Interviewer: The binder covers a patch of helix, short strand and neighbouring loops on D,D-heptose 1,7-bisphosphate phosphatase from Bacteroidota. The target sequence is: MRPVLFIDRDGVVLQEPPTDFQIDSISKTSFVKGSISALAQIASSFDYYKVMVTNQDGLGTDSYPEETFFPFHNLMLRTLEGEGFVFDEMIIDRTFASENQPTRKPGTALLQHFFNTAQFDLTRSFVIGDRWSDIQLAKNLGCKAI

The starting antibody Fv is: VH: DVQLQESGPGLVKPSQSLSLTCSVTGYSINRYDTWNWIRQFPGNKLEWMGYIYGPTSEIYNPSLKNRVSITRDTSKNQFFLKLNSVTAEDTARYYCTRHDYNSRYWGQGTLVTVSA VL: DIVMTQSQKFMSTSVGDRVSITCKASQNIKGFLAWYQQKPGQSPKLLIYSASNRYTGVPDRFTGSGSGTDFTLTINNMKSEDLADYFCQQGLSAPRTFGAGTKLELK

A model of the two together, with the target as the first chain:
Amino acid sequence: MRPVLFIDRDGVVLQEPPTDFQIDSISKTSFVKGSISALAQIASSFDYYKVMVTNQDGLGTDSYPEETFFPFHNLMLRTLEGEGFVFDEMIIDRTFASENQPTRKPGTALLQHFFNTAQFDLTRSFVIGDRWSDIQLAKNLGCKAI
Amino acid sequence: DVQLQESGPGLVKPSQSLSLTCSVTGYSINRYDTWNWIRQFPGNKLEWMGYIYGPTSEIYNPSLKNRVSITRDTSKNQFFLKLNSVTAEDTARYYCTRHDYNSRYWGQGTLVTVSA
Amino acid sequence: DIVMTQSQKFMSTSVGDRVSITCKASQNIKGFLAWYQQKPGQSPKLLIYSASNRYTGVPDRFTGSGSGTDFTLTINNMKSEDLADYFCQQGLSAPRTFGAGTKLELK
Repeated sequence: MRPVLFIDRDGVVLQEPPTDFQIDSISKTSFVKGSISALAQIASSFDYYKVMVTNQDGLGTDSYPEETFFPFHNLMLRTLEGEGFVFDEMIIDRTFASENQPTRKPGTALLQHFFNTAQFDLTRSFVIGDRWSDIQLAKNLGCKAI
Repeated sequence: DVQLQESGPGLVKPSQSLSLTCSVTGYSINRYDTWNWIRQFPGNKLEWMGYIYGPTSEIYNPSLKNRVSITRDTSKNQFFLKLNSVTAEDTARYYCTRHDYNSRYWGQGTLVTVSA
Repeated sequence: DIVMTQSQKFMSTSVGDRVSITCKASQNIKGFLAWYQQKPGQSPKLLIYSASNRYTGVPDRFTGSGSGTDFTLTINNMKSEDLADYFCQQGLSAPRTFGAGTKLELK
């Protein structure tokens, strides 16, 4: 049984992007100070199952084209991998907040397999996030918040 | 050095399911790209069927009306297409592809004929 | 769905010519357009991504231009190995739709 580390992307790994960066977001995005080294140390020091959980409103629509998302997102992942951090899973909700879907944080519809106590120990698990939805997600999962 | 190869039955009967395998060498499918199925009909029309990204992020062409699913087996470095309830209109050459921002890797394609 | 229209199904050309293939989107797709070349018996190969960027190894005689709804693939100094089908594809939104293709033929 492994503890799980649920990690938000925006505001935790990457600084939140400007509101109008859609076409050139990769050139304007930066890591949160210390995030690369902190994640690398977590990966080298602990045996967490590492999961990204992120809300990406409208991904795949004309408001957030996949061709602006993937280069930026994949550069982040390759950078972290180069420092020894690899996400074991990436859970991306694409719905708009106005749709009120249970797939969006703090909902757990995309996270149901983590309730399998034969594989995961949520009592030793954490949600790392900077928003109320991350704190509520931790409560809904039965784990701690950072 | 990345290679993608489609395999599966070349002939499928109407109303049955079409199942294809994409075997990938030289690159792990557990990495950071979209892994797609695209088909090409007689007359050369291309149709994107969907992709899988990471373990749980799948997007499908709505024209396929929930008949399609894409899955993967990272231990074998393979990903799969299942298309249910096929008709003669599903006769096509089926390609598996890897898409990155500035790169596209295609298999050779495999012809699937739907016929009684 | 975004409809991609390649109005010329066939184009007759000669070696050495400058050839322009057009693609029109049914709505503004910004610069999210790719061009593919497909020779007989082969899978499609990427030529141009993001409307104007040549993929690695693509000769500089291939250029892509346009934005919004109107896009053009230009082949300067056409060569016999350039005889193929050419497809555009939009990458703005799913489903990622293709044009019907343009076949280059010798006069």

Designer: All structures and binding outcomes here are computed, not measured. Numbering is sequential along each chain, and binder residues are marked VH or VL. Each round builds on the parent, the best design so far.

Interviewer: What do G to H at VH position 54 and T to S at VH 56 do?

Designer: The modelled interaction gets much stronger. The start has no reliable placement, but now VH S56 rests on target M90 and hydrogen-bonds to its backbone, while VH H54 grazes the same residue. A small hydroxyl plausibly suits this strand, though the two changes share the credit. This becomes the parent.

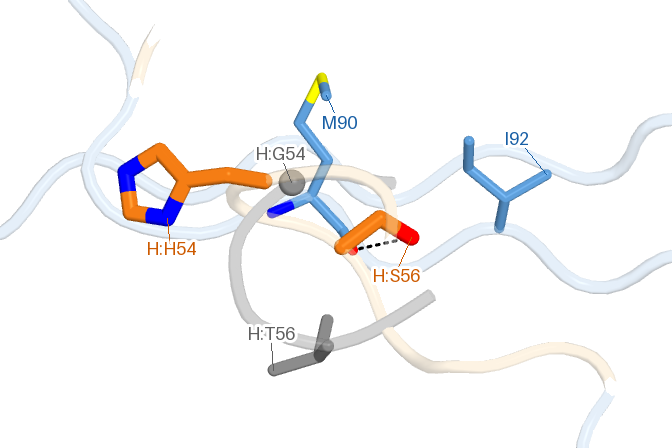
VH T to S at 56 and G to H at 54 near target M90 and I92, with the old binder overlaid on the new pose, old side chains gray, new ones orange and target residues blue. In every panel, a dashed line is a polar contact in that particular model; a bond that most other predictions lack is treated as absent in the text.

Interviewer: And L to I at VL 92, with A to L at VL 94?

Designer: The pair is predicted to be beneficial, and both stay. VL I92 lies against target D62 and P65, as leucine did. VL L94 keeps the backbone hydrogen bond to target G60 and adds packing on G60 and E66, so its extra bulk may help. Elsewhere, VH R31 gains a salt bridge to target E81, while VH Y53 leaves target H73.

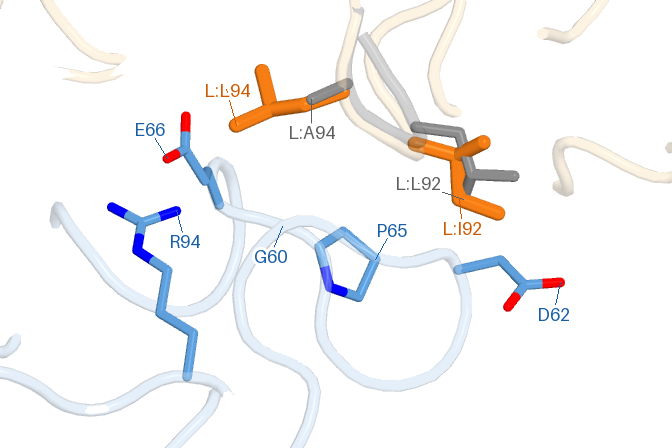
VL L to I at 92 and A to L at 94, near target G60, D62, P65 and E66.

Interviewer: What about VH P to G at 55, S to V at 57 and E to I at 58, plus VL R to Y at 96?

Designer: Modelled binding strengthens, making this the parent. VH G55 gives up proline's contacts with target D88, E89 and M90, but VH V57 brings a nonpolar side chain onto M90. VH 58 makes no lasting contact either way. VL Y96 replaces a salt bridge to target E66 with a hydrogen bond. VH Y53 regains target H73, and VH H54 settles on M90 and bonds to target F87's backbone. Glycine may let the loop reseat, but no change is isolated.

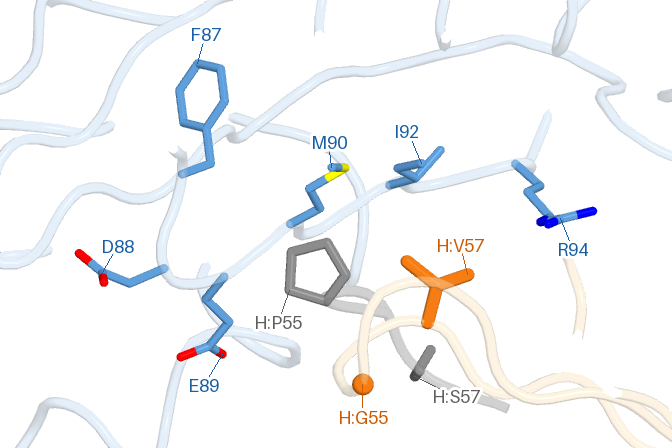
VH P to G at 55 and S to V at 57, beside target F87 to M90 and I92.

Interviewer: Next, S to D at VH 103 and K to R at VL 30?

Designer: They are predicted to be neutral, so the parent stands. VH 103 stays clear of the target. VL R30 hydrogen-bonds to the backbone of target D62, which lysine only brushed, with no evident benefit.

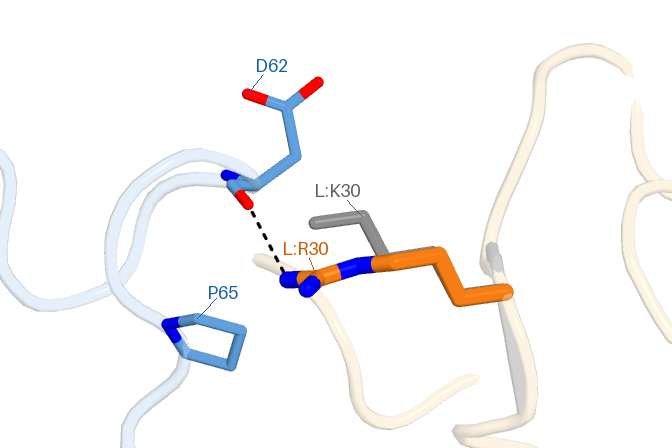
VL K to R at 30, near target D62 and P65.

Interviewer: Suppose that same VL change comes with S to N at VH 56?

Designer: The modelled interaction holds level, and neither is kept. VH N56 loses serine's bond to target M90 and only skims target E89. VH G55 picks up a backbone bond to M90, perhaps compensating, and VL R30 again reaches target D62.

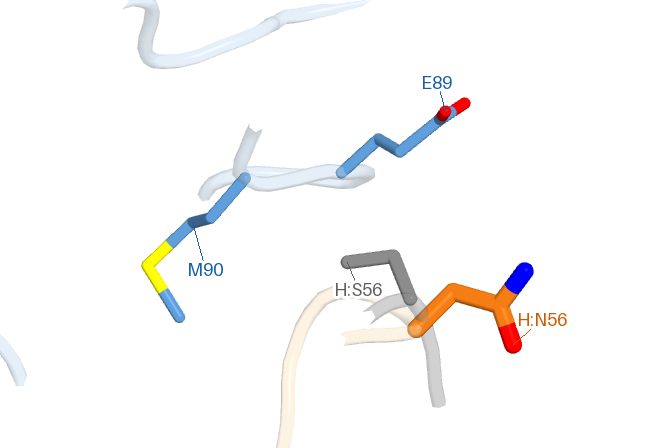
VH S to N at 56, beside target E89 and M90.

Interviewer: How about VH T to D at 34, Y to R at 51 and Y to H at 53, with VL I to Y at 92?

Designer: That is predicted to be strongly deleterious and is dropped. No dependable pose remains. In the parent, VH T34 touches target F70, VH Y51 hydrogen-bonds to target E66 and R94, and VH Y53 lies against target F70, H73, N74 and M90. Charged or smaller replacements may suit that partly nonpolar surface poorly, though the bulkier VL 92 could also contribute.

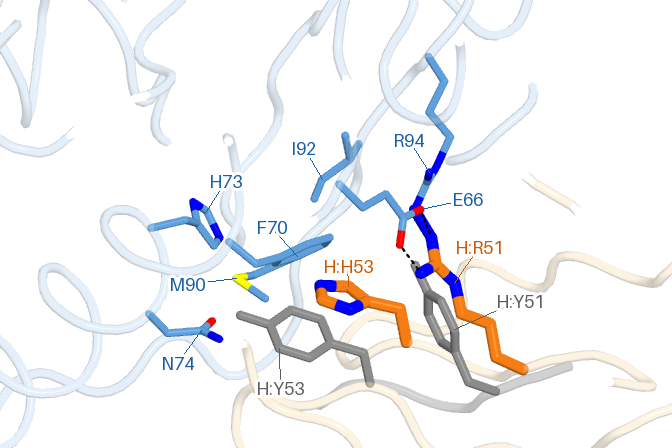
VH Y to H at 53 and Y to R at 51, with target E66, F70, H73, N74, M90 and R94.

Interviewer: And VH Y to F at 51 and Y to L at 53, with VL F to G at 32 and G to P at 91?

Designer: The modelled interaction gets far weaker, so the parent stays. Again the placement is uncertain. Both VH hydroxyls disappear, along with the VL F32 ring that covered target P65, E67 and T68. Any of these losses could matter, as could a rigid proline at VL 91.

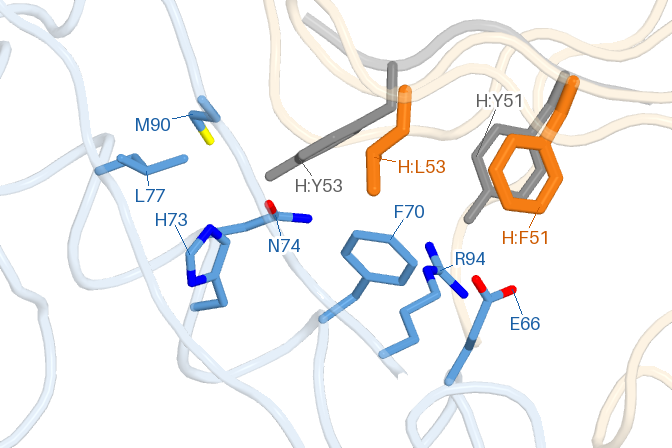
VH Y to L at 53 and Y to F at 51, overlaid on the parent's pose, near target E66, F70, N74 and R94.

Interviewer: What comes of G to A at VL 91 and L to I at VL 94?

Designer: Predicted binding is about the same, and neither carries forward. VL 91 remains at the fringe of target E67. VL I94 preserves both the backbone bond and the packing at target G60, so a similar nonpolar side chain seems to serve.

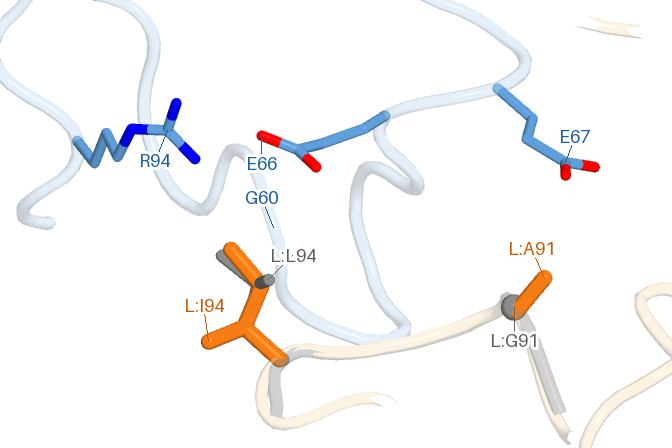
VL L to I at 94 and G to A at 91, near target G60, E66 and E67.

Interviewer: Then N to T at VH 30 and K to N at VL 30?

Designer: The prediction is neutral, leaving the parent in place. Neither residue at VH 30 engages the target, and VL N30 loses only a glancing touch on target D62. Both positions look peripheral.

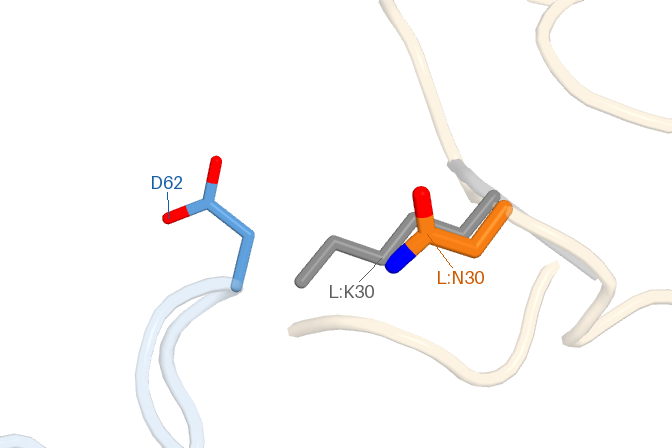
VL K to N at 30, near target D62.

Interviewer: What about S to V at VH 56 and L to S at VL 94?

Designer: Modelled binding weakens sharply, and both are discarded. VH V56 still meets target E89 but has no hydroxyl for M90's backbone, and VH H54 loses its bond to target F87. VL S94 keeps its backbone bond to target G60 without the packing. Both ends of the interface lose something, so I can't blame one change.

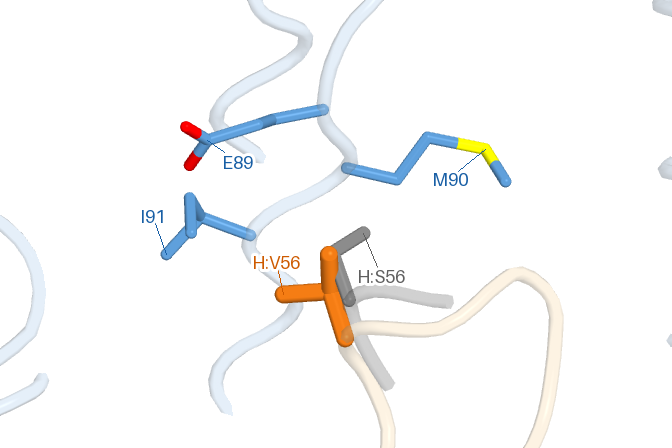
VH S to V at 56, beside target E89, M90 and I91.

Interviewer: And VH Y to N at 51 and Y to M at 53, with VL G to S at 91 and S to T at 93?

Designer: The set is predicted to be highly deleterious and isn't kept. VH N51 bonds to target E66 but no longer R94, and VH M53 retains only target F70. VL S91 and T93 add hydrogen bonds to target E67 and G60's backbone, which apparently cannot make up for the tyrosines.

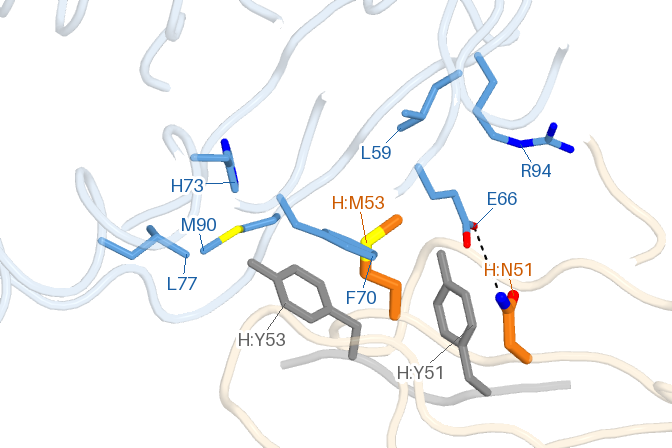
VH Y to M at 53 and Y to N at 51, with target E66, F70, H73, M90 and R94.

Interviewer: What follows from VH Y to V at 101, with VL K to T at 30, S to R at 50 and Y to N at 96?

Designer: A much weaker modelled interaction, so the parent remains. The binder shifts, and none of the new residues holds a contact. VH 101 leaves target P71, and VL 96 leaves target E66. Valine may be too short, or arginine too bulky at VL 50, but the shift obscures the cause.

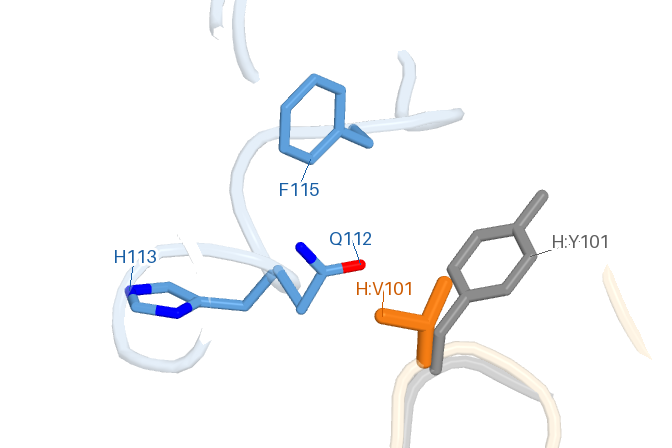
VH Y to V at 101, with the old binder overlaid on the new pose, near target Q112, H113 and F115.

Interviewer: How do Y to L at VH 53 and V to M at VH 57 fare?

Designer: Predicted binding falls steeply, and both are set aside. VH L53 keeps target F70 but loses H73, M90 and N74, including the hydrogen bond to N74. VH M57 moves from target M90 to I91 and I92. VH Y32 also loses its backbone bond to N74, and VH T34 leaves F70, suggesting that the tyrosine helps seat its neighbours.

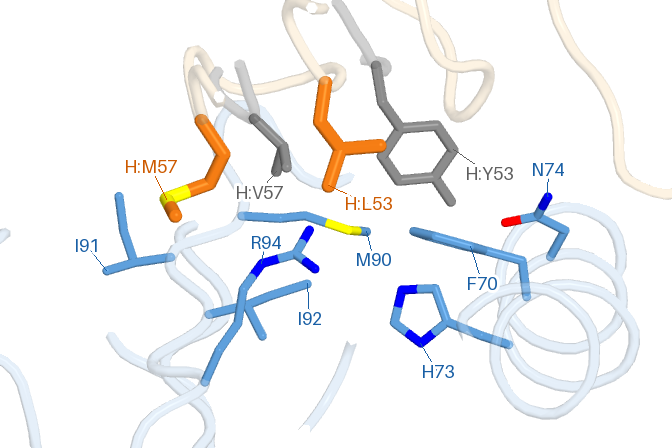
VH Y to L at 53 and V to M at 57, with target F70, H73, N74 and M90 to I92.

Interviewer: And VH H to V at 54, I to Q at 59 and Y to M at 101, with VL Y to N at 96?

Designer: Together they are predicted to be neutral, so the parent is retained. VH Q59 and M101 preserve the packing on target R94 and P71. VH V54 loses the bond to target F87, and VL N96 the bond to target E66, so neither looks essential. VH G55 takes over from VH S56 in bonding to target M90's backbone.

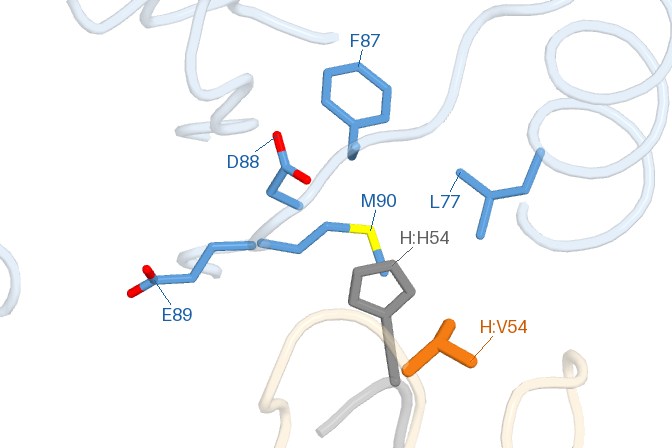
VH H to V at 54, near target L77, F87 and M90.

Interviewer: What about VH Y to V at 53, with VL F to M at 32, I to W at 92 and L to N at 94?

Designer: The modelled interaction becomes far weaker, and these are dropped. No trustworthy pose emerges. Valine probably cannot span target F70, H73, N74 and M90 as tyrosine does, but the VL changes also alter side chains that sat on target G60, D62 and P65.

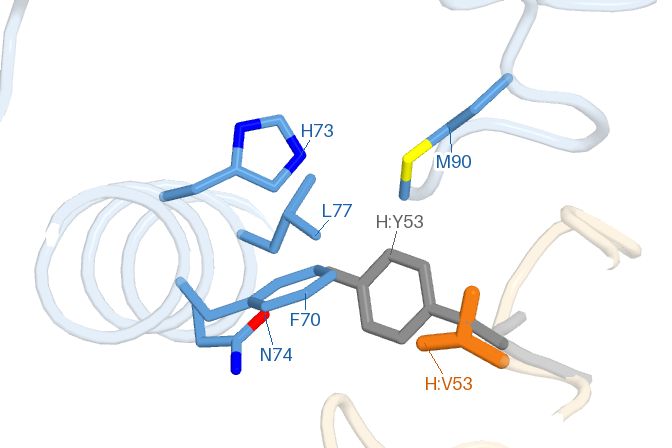
VH Y to V at 53, overlaid on the parent's pose, with target F70, H73, N74 and M90.

Interviewer: Which design is best overall?

Designer: The one from round three, carrying all the changes of the first three rounds. It has a confident modelled interface and is predicted to bind far better than the start: VH: DVQLQESGPGLVKPSQSLSLTCSVTGYSINRYDTWNWIRQFPGNKLEWMGYIYHGSVIIYNPSLKNRVSITRDTSKNQFFLKLNSVTAEDTARYYCTRHDYNSRYWGQGTLVTVSA VL: DIVMTQSQKFMSTSVGDRVSITCKASQNIKGFLAWYQQKPGQSPKLLIYSASNRYTGVPDRFTGSGSGTDFTLTINNMKSEDLADYFCQQGISLPYTFGAGTKLELK

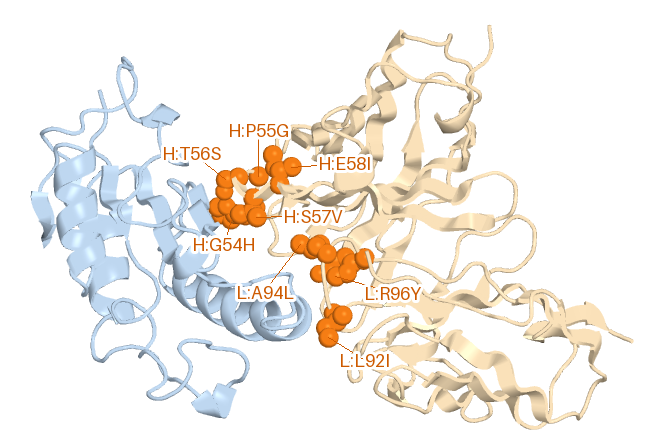
The whole final complex, target pale blue and binder pale orange, with side chains that differ from the start as orange spheres.

Interviewer: So what does this target want?

Designer: The predictions favor tyrosines along its helix: VH Y53 across target F70, H73, N74 and M90, VH Y51 bridging target E66 and R94, and VH Y32 along target N74, L77, R78 and E81. On the strand, they favor a hydrogen bond to target M90's backbone, from VH S56 or G55, with nonpolar packing from VH V57. On the other side, they favor VL F32 and I92 around target P65, and leucine or isoleucine at VL 94 against target G60. VH 30, VH 103 and VL 30 appear tolerant.

Avoid replacing VH Y53: every variant lacking it is predicted to bind far worse, though it never changes alone. Also avoid pairing a lost hydroxyl at VH 56 with lost bulk at VL 94, or counting on hydrogen bonds at the rim to replace central packing.